Designing a minibinder against a bacterial cupin-type protein

The target is a bacterial cupin-type protein with this sequence: MSNVMAPCKTHVDTTDYEPFNGFEAVLEGDPDAKVAWLRTESGGEGVLYTGMFTAEPSTFRYVFGGDESFHVLDGDLDIAVDGGDTVTLAPGDIASFPKGATSTWALRAPLRKFFVISG

The starting binder is: SREFRRLLERYIERLEEMEKEIDFTPEEFNQFAIIISMIRRVAKNPNNIRAIESLIRSIRRFMAESGVDAEKFLRVLEELAEKLEEYKRKLQ

Computed backbone of the complex, before any changes:
Amino acid sequence: MSNVMAPCKTHVDTTDYEPFNGFEAVLEGDPDAKVAWLRTESGGEGVLYTGMFTAEPSTFRYVFGGDESFHVLDGDLDIAVDGGDTVTLAPGDIASFPKGATSTWALRAPLRKFFVISG
Amino acid sequence: SREFRRLLERYIERLEEMEKEIDFTPEEFNQFAIIISMIRRVAKNPNNIRAIESLIRSIRRFMAESGVDAEKFLRVLEELAEKLEEYKRKLQ
């Protein structure tokens, strides 16, 4: 019955990236997106995905598959939520988007972010 | 471990090929991409029982929650979940 998970640690400068291709559509450029997972396992029955994400200048369609919060470490981008506002993000910004939101991401500079996805 | 890694890599190839013929909703496509990433993570470290458990739950949740009408695809997902369960039992 013990479900105590071991702690895990990484660093924002990790190099443990692997390709990620979860975009609905790429409209311009090549995101060449990568993810470095910190955690894909949860201590409970819910889902928890955490890690680092990088992408190159590009424009792509993305649906939020869970409630996602993230901290931009490097980047210069707009996220335009369908039927809603456009959020402009720069290093230091923290943003959160609800599961199910559909969006267009326009990356003007290489993006590096730490994300947490729940739900 | 090396044999299991190769098994998982073959499942990734099968699933990605089948995905080309499936009309996923954007949300389903995102969840599928996450599952593929989780399979890769397990393949890299097949002794991580918690990651295996999480992958099994994610597969089962996807099968239960998606509206995908692709019988072959769902059978392959169930087959993978069963093999993951079997492998997990061997580790314990």
């Amino acid at each position: 019955m013990s479900n105590v998970m071991a702690p895990c640690k990484t660093h924002v400068d990790t190099t443990d990236y692997e390709p990620f291709n979860g975009f609905e559509a790429v409209l311009e450029g090549d995101p060449d997106a990568k993810v470095a997972w910190l955690r894909t396992e949860s201590g409970g029955e819910g889902v928890l995905y955490t890690g680092m994400f990088t992408a190159e200048p590009s424009t792509f369609r993305y649906v939020f598959g869970g409630d996602e919060s993230f901290h931009v470490l490097d980047g210069d981008l707009d996220i335009a939520v369908d039927g809603g506002d456009t959020v402009t993000l720069a290093p230091g910004d923290i943003a959160s988007f609800p599961k199910g939101a559909t969006s267009t991401w326009a990356l003007r500079a290489p993006l590096r972010k730490f994300f947490v996805i729940s739900g | 471990s090396r044999e299991f890694r190769r098994l998982l890599e073959r499942y990734i190839e099968r699933l990605e090929e089948m995905e080309k013929e499936i009309d996923f909703t954007p949300e389903e496509f995102n969840q599928f991409a996450i599952i593929i990433s989780m399979i890769r993570r397990v393949a890299k470290n097949p002794n991580n029982i918690r990651a295996i458990e999480s992958l099994i739950r994610s597969i089962r949740r996807f099968m239960a929650e998606s509206g995908v009408d692709a019988e072959k695809f769902l059978r392959v997902l169930e087959e993978l979940a069963e093999k993951l369960e079997e492998y997990k039992r061997k580790l314990q």

All structures and binding changes here are computer predictions, and none comes from a laboratory measurement.

Does the Glu27Asp and Arg57Asn variant improve predicted binding? In the binder, Glu27 forms a salt bridge with target Lys99, and Arg57 grazes target Ser42. No, the prediction is neither better nor worse, and the starting binder remains the working design. The shorter Asp27 only brushes target Gly65, and Asn57 finds no lasting partner, so the salt bridge seems dispensable.

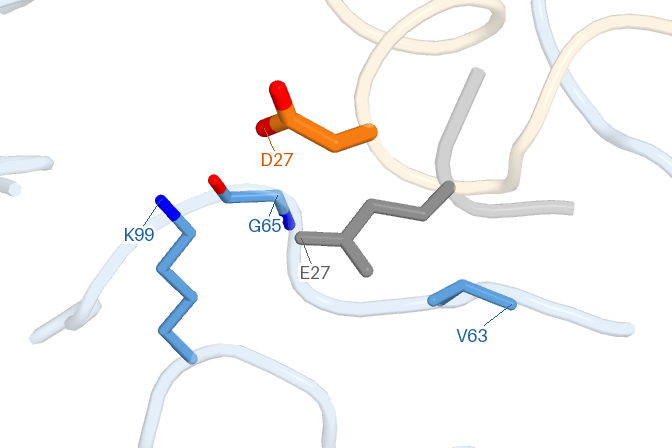
Glu27Asp near target Val63, Gly65 and Lys99, with the old side chain gray, the new one orange and target residues blue. Here and below, any dashes link polar atoms that lie close in one sampled model; only those that persist from model to model count as bonds in the text.

With Pro26Met and Arg41Thr, is the binder expected to become less sticky? Pro26 rests on target Glu24 and Val63, while Arg41 lies against target Trp37 and Thr40 and hydrogen-bonds to Thr40 and the Leu38 backbone. Yes, it is predicted to be less sticky, and the variant is dropped. It cannot be placed reliably on the target. Threonine probably lacks the reach to replace arginine, but either swap could be responsible.

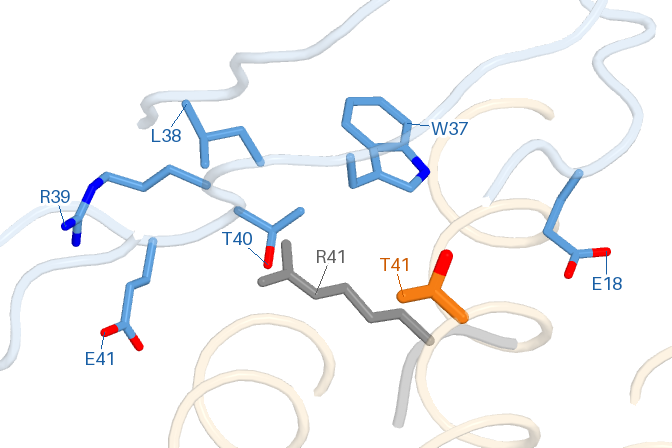
Arg41Thr with target Glu18, Trp37, Leu38, Arg39, Thr40 and Glu41.

Is it true that the Met38Leu and Arg40His variant and the working design are predicted to bind about equally? Met38 sits against target Thr40 and Tyr49, and Arg40 skims target Glu18 and Pro19. No, the variant is predicted to bind far better and becomes the working design. Leu38 meets target Trp37 and Thr40, and His40 settles against Glu18 and Pro19. Binder Ser37 also gains a hydrogen bond to the target's Pro19 backbone. The more compact side chains may seat the binder's second helix more snugly, though their separate effects are unknown.

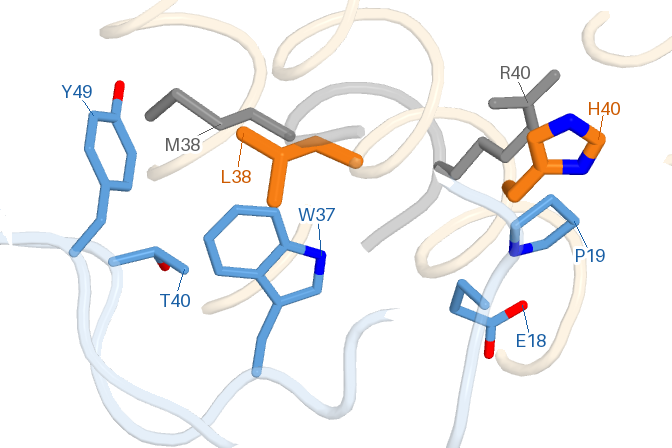
Met38Leu and Arg40His with target Glu18, Pro19, Trp37, Thr40 and Tyr49.

Would Pro26Asn with Ile34Trp improve modelled binding? Pro26 touches target Val63, and Ile34 nestles against target Trp37 and Tyr49. No, the prediction is a large regression, so neither swap is kept. No dependable bound arrangement emerges. Tryptophan may be too bulky for the aromatic surface that isoleucine fits, although the polar Asn26 could also contribute.

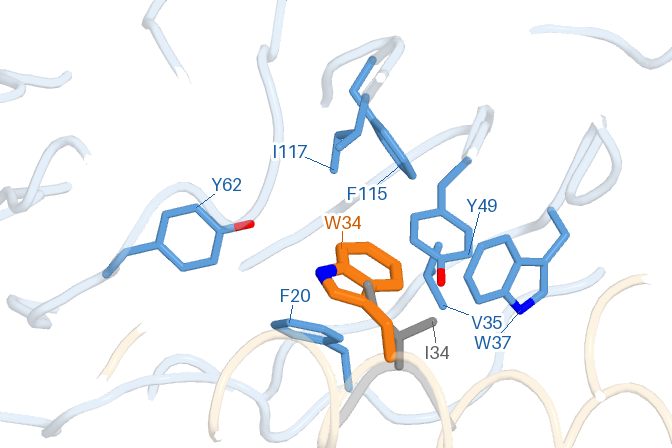
Ile34Trp with target Phe20, Val35, Trp37, Tyr49 and Tyr62.

Does Ala33Gly make the binder less sticky in the prediction? The methyl group of Ala33 presses on target Phe20. No, it is predicted to be much stickier, and this becomes the working design. Gly33 only lightly meets target Phe20, Asn21 and Gly22. Binder Lys44 gains a hydrogen bond to the target's Tyr17 backbone, while bonds to target Tyr49 and Tyr62 disappear. Glycine usually destabilizes a helix, but here removing the methyl may let the helix sit more comfortably against the target's loop.

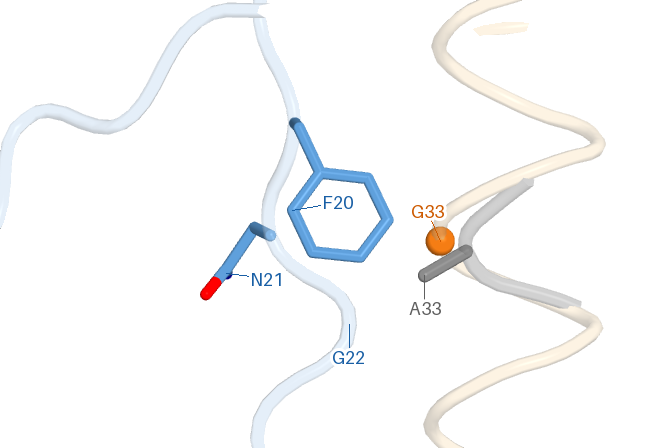
Ala33Gly with target Phe20, Asn21 and Gly22.

Should we expect the Phe29Pro variant to bind about as well as the working design? The Phe29 ring lies across target Phe23 and Glu24. Yes, the two are predicted to bind about equally, and the working design stays. Pro29 makes only glancing contact, but binder Asn30 now hydrogen-bonds to target Tyr62 and binder Glu27 reaches target Gly100. These gains may offset the missing ring in this setting.

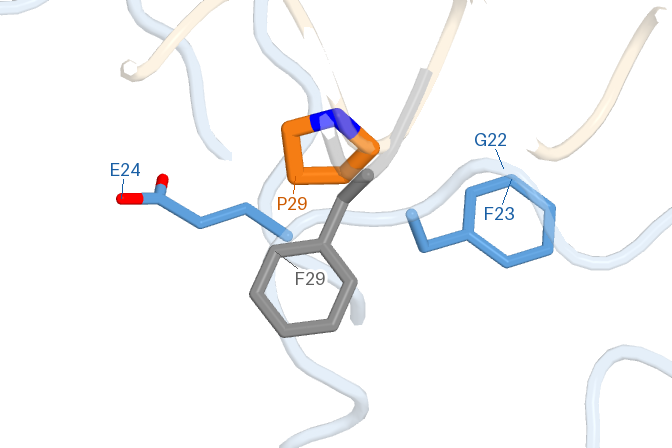
Phe29Pro with target Gly22, Phe23 and Glu24.

Is Arg41Ile with Arg57Trp a predicted improvement? Arg41 now forms a salt bridge with target Asp16, leans on target Trp37 and hydrogen-bonds to its backbone. Arg57 just brushes target Thr40 and Glu41. No, computed binding is far worse, and the variant is set aside. Its position on the target is uncertain. Isoleucine can supply neither the charge nor the side-chain hydrogen bond of Arg41, a plausible cause that cannot be separated from the added bulk of Trp57.

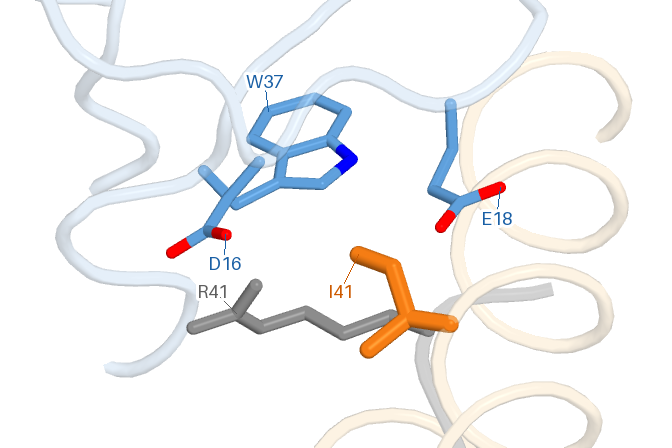
Arg41Ile with target Asp16, Glu18 and Trp37.

With Ser54Ala and Ser58Ala, does predicted stickiness fall? On the binder's third helix, Ser54 hydrogen-bonds to target Thr40 and Glu41, and Ser58 grazes target Tyr49. No, the binder is predicted to be stickier, and both swaps enter the working design. The alanines touch the target only faintly, but binder Arg57 and Arg61 gain hydrogen bonds to the backbones of target Thr40 and Gly65, respectively. Alanine favors helices and carries no hydroxyl needing a partner, so the pair may help this helix present its arginines.

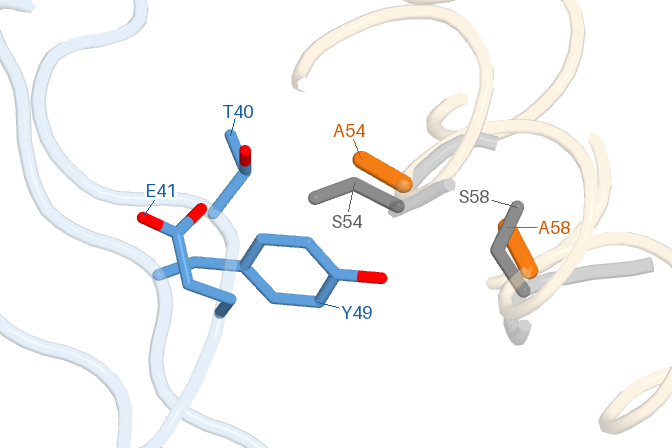
Ser54Ala and Ser58Ala with target Thr40, Glu41 and Tyr49.

Is it true that Phe29Pro with Arg41Lys leaves modelled binding about the same? Phe29 covers target Phe23 and Glu24. Arg41 pairs with target Asp16, rests on Glu18 and Trp37, and bonds to the Trp37 backbone. No, the variant is predicted to bind worse and is dropped. Lys41 keeps the salt bridge and packing but loses the backbone bond. Pro29 reaches only Glu24, and binder Pro26 comes away from target Glu24 and Val63. Loosening at this end of the helix may explain the decline.

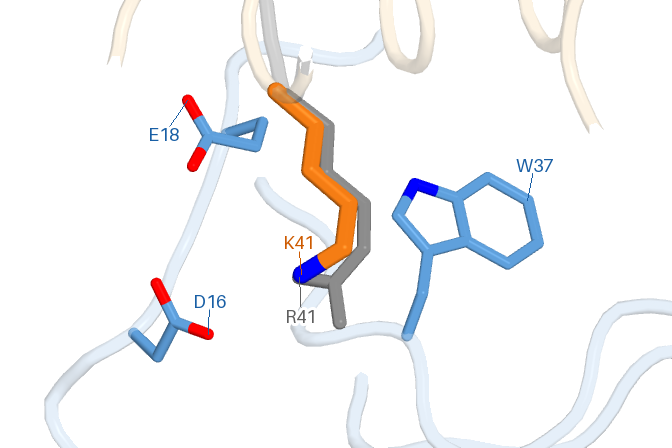
Arg41Lys with target Asp16, Glu18 and Trp37.

Does Asn30Gln with Arg41Lys improve the binding prediction? Asn30 lightly touches target Phe20, Gly22, Tyr62, Val63 and Gly65, while Arg41 engages target Asp16, Glu18 and Trp37. No, it is a predicted regression, and the working design stands. Gln30 hydrogen-bonds to Tyr62 and the Gly65 backbone, but binder Arg61 loses its own bond to Gly65. Lys41 keeps the salt bridge and lets go of Trp37. The new bonds apparently do not repay these losses.

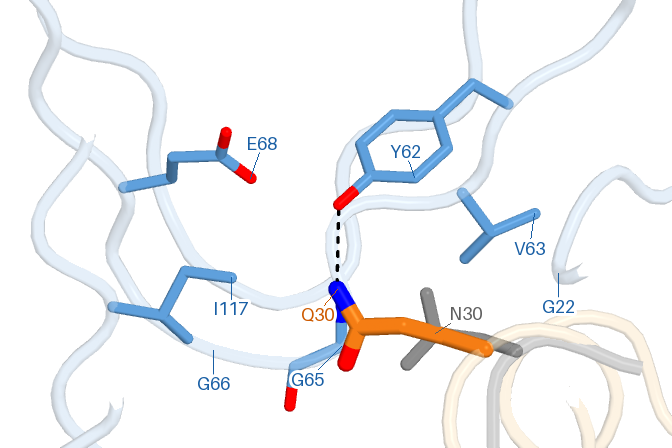
Asn30Gln with target Gly22, Tyr62, Val63, Gly65 and Gly66.

Is the binder expected to be less sticky with Asn30Gln and Asn45His? Asn30 sits loosely near target Tyr62 and Gly65, and Asn45, in a binder loop, has no regular target partner. Yes, it is predicted to be less sticky, so the swaps are discarded. Gln30 leans on Tyr62, and His45 hydrogen-bonds to target Asp16. Binder Arg41, however, loses its links to Asp16 and the Trp37 backbone, and Arg61 again loses Gly65. Histidine may be competing with Arg41 for the same acid.

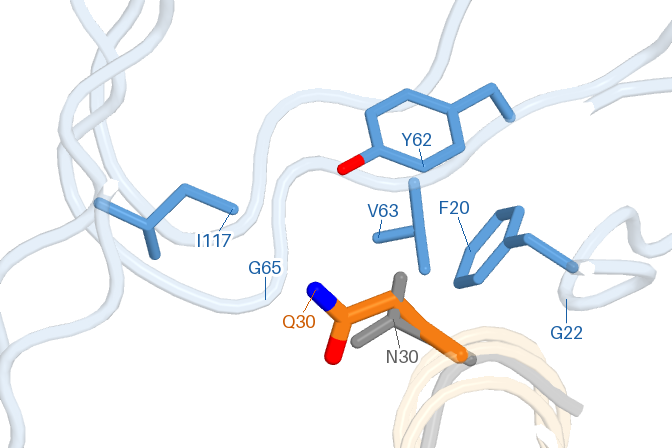
Asn30Gln with target Phe20, Gly22, Tyr62, Val63 and Gly65.

Are the Asp23Glu and Asn30Gln variant and the working design about equal in computed binding? Binder Asp23 lies in a loop without stable target contact, and Asn30 skims target Tyr62 and Gly65. No, the variant is predicted to bind worse and is not kept. Glu23 finds no partner either. Gln30 bonds to Tyr62 and presses on Gly65, while binder Arg41 and Arg61 lose their bonds to the target backbone. Suspicion falls on the glutamine.

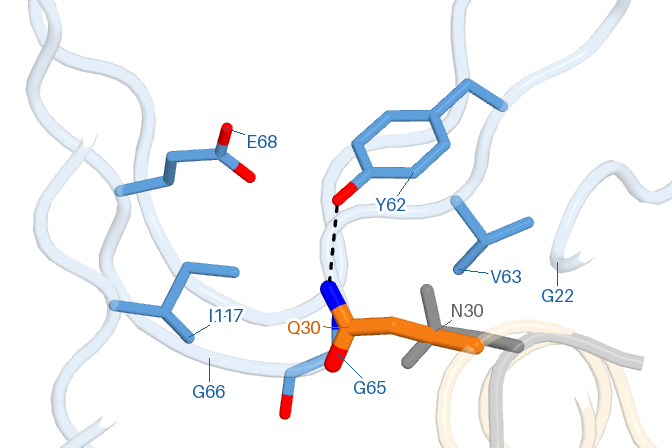
Asn30Gln with target Gly22, Tyr62, Val63, Gly65 and Gly66.

Does Arg41Lys with Val42Ala represent a predicted improvement? Arg41 holds target Asp16, Glu18 and Trp37, whereas binder Val42 makes no consistent target contact. No, modelled binding is neither better nor worse, and the working design is unchanged. Ala42 also stays off the target. Lys41 preserves the salt bridge and packing without the bond to the Trp37 backbone, suggesting that a long, positive side chain matters more than that bond.

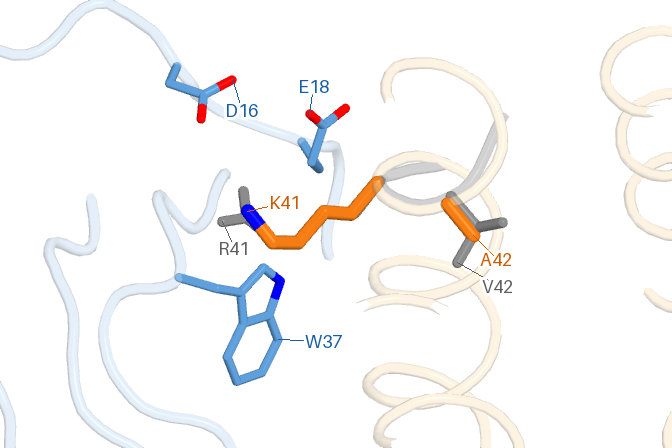
Arg41Lys and Val42Ala with target Asp16, Glu18 and Trp37.

With Asn30Gln alone, does the binder become less sticky in the prediction? Asn30 has only light contacts around target Phe20, Tyr62 and Gly65. Yes, it is predicted to be less sticky, and asparagine stays. Gln30 makes similarly faint contacts, extending to target Ile117, and binder Arg41 and Arg61 lose their backbone bonds. All the Gln30 variants so far lose the link from Arg61 to target Gly65, so the extra methylene may disturb the fit there.

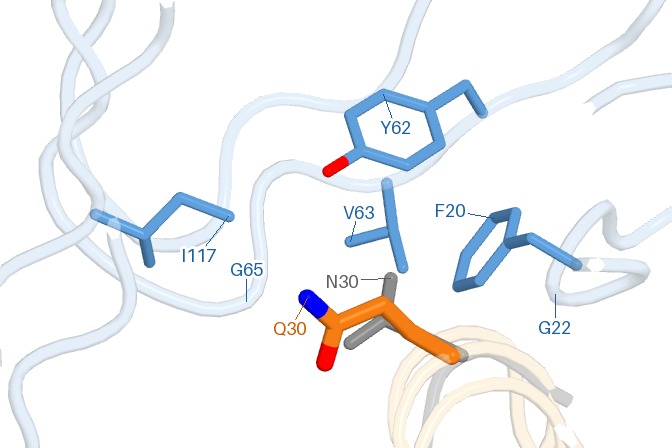
Asn30Gln with target Phe20, Gly22, Tyr62, Val63, Gly65 and Ile117.

Is it true that Gly33Leu with Arg41Trp should bind about as well as the working design? Gly33 skims target Phe20, Asn21 and Gly22, and Arg41 pairs with target Asp16 beside Glu18 and Trp37. No, the variant is predicted to bind far worse and is dropped. Leu33 presses on Phe20 and Gly22, and Trp41 on target Glu18, Trp37 and Thr40, but binder positions 41 and 44 both lose their salt bridges to Asp16. Crowding at 33, lost charge at 41, or both could be responsible.

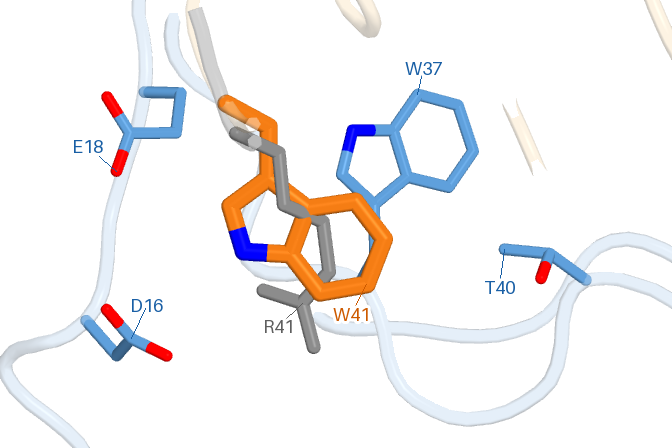
Arg41Trp with target Asp16, Glu18, Trp37 and Thr40.

Does Phe29Pro alone improve predicted binding, now that the working design carries Ala54 and Ala58? Phe29 still rests on target Phe23 and Glu24. No, this time it is a predicted regression, and phenylalanine stays. Pro29 contacts only Glu24. Binder Asn30 again bonds to target Tyr62, but binder Pro26 loses both Glu24 and Val63, and Arg41 loses its backbone bond. The swap was neutral earlier, so its cost seems to depend on the rest of the binder.

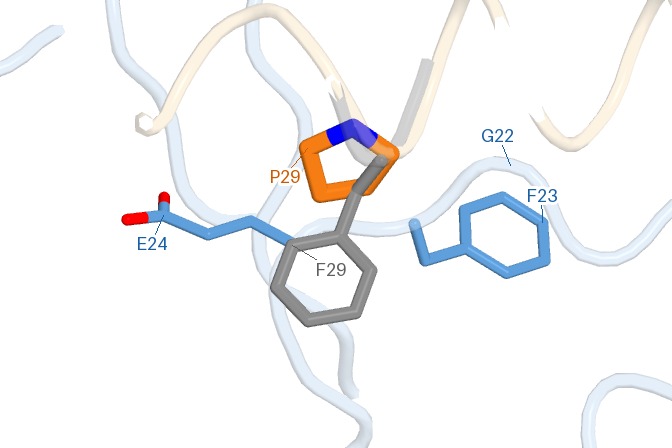
Phe29Pro with target Gly22, Phe23 and Glu24.

With Pro26Ala and Phe29Tyr, is the binder expected to be less sticky? Pro26 sits on target Glu24 and Val63, and Phe29 on target Phe23 and Glu24. No, it is predicted to be about equally sticky, and the working design stays. Ala26 and Tyr29 keep the same partners, probably because one remains small and the other aromatic.

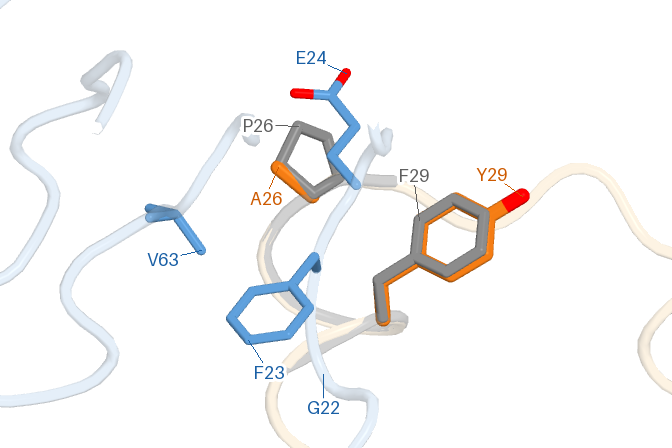
Phe29Tyr and Pro26Ala with target Gly22, Phe23, Glu24 and Val63.

The best design overall carries Ala33Gly, Met38Leu, Arg40His, Ser54Ala and Ser58Ala. It is predicted to bind far better than the starting binder, with a confidently modelled interface.

Its sequence is: SREFRRLLERYIERLEEMEKEIDFTPEEFNQFGIIISLIHRVAKNPNNIRAIEALIRAIRRFMAESGVDAEKFLRVLEELAEKLEEYKRKLQ

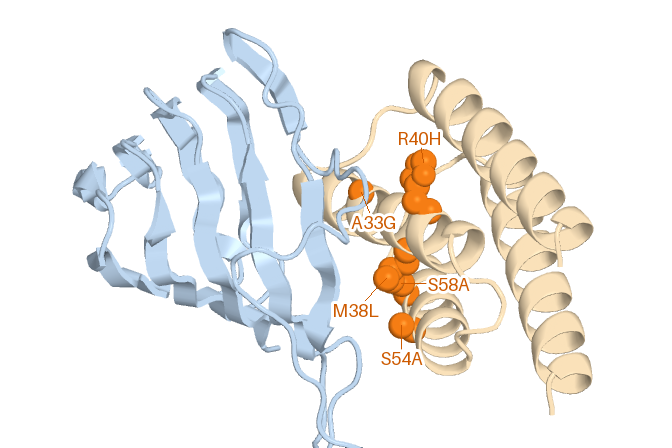
The whole final complex, with the target pale blue, the binder pale orange and side chains that differ from the start as orange spheres.

The predictions favor an interface carried mainly by the binder's second helix. At one end, they favor a small residue at 26 against target Glu24 and Val63, and an aromatic ring at 29 against target Phe23 and Glu24. In the middle, they favor asparagine at 30, glycine at 33 beside the target's Phe20 loop, and medium-sized hydrophobic residues, Ile34 and Leu38, on target Trp37. Binder Ser37 and His40 meet the target around Pro19. At the far end, long positive side chains at 41 and 44 suit the target's acidic Asp16 and Glu18. On the third helix, the favored arrangement is alanine at 54 and 58, with Arg57 and Arg61 bonding to the target backbone.

The predictions argue against glutamine at 30 and, in the final setting, proline at 29. They also caution against bulk at 33 or 34 and an uncharged residue at 41, though those swaps were tested only in pairs. Throughout, they favor preserving the fit of the whole interface over adding a local contact that displaces others.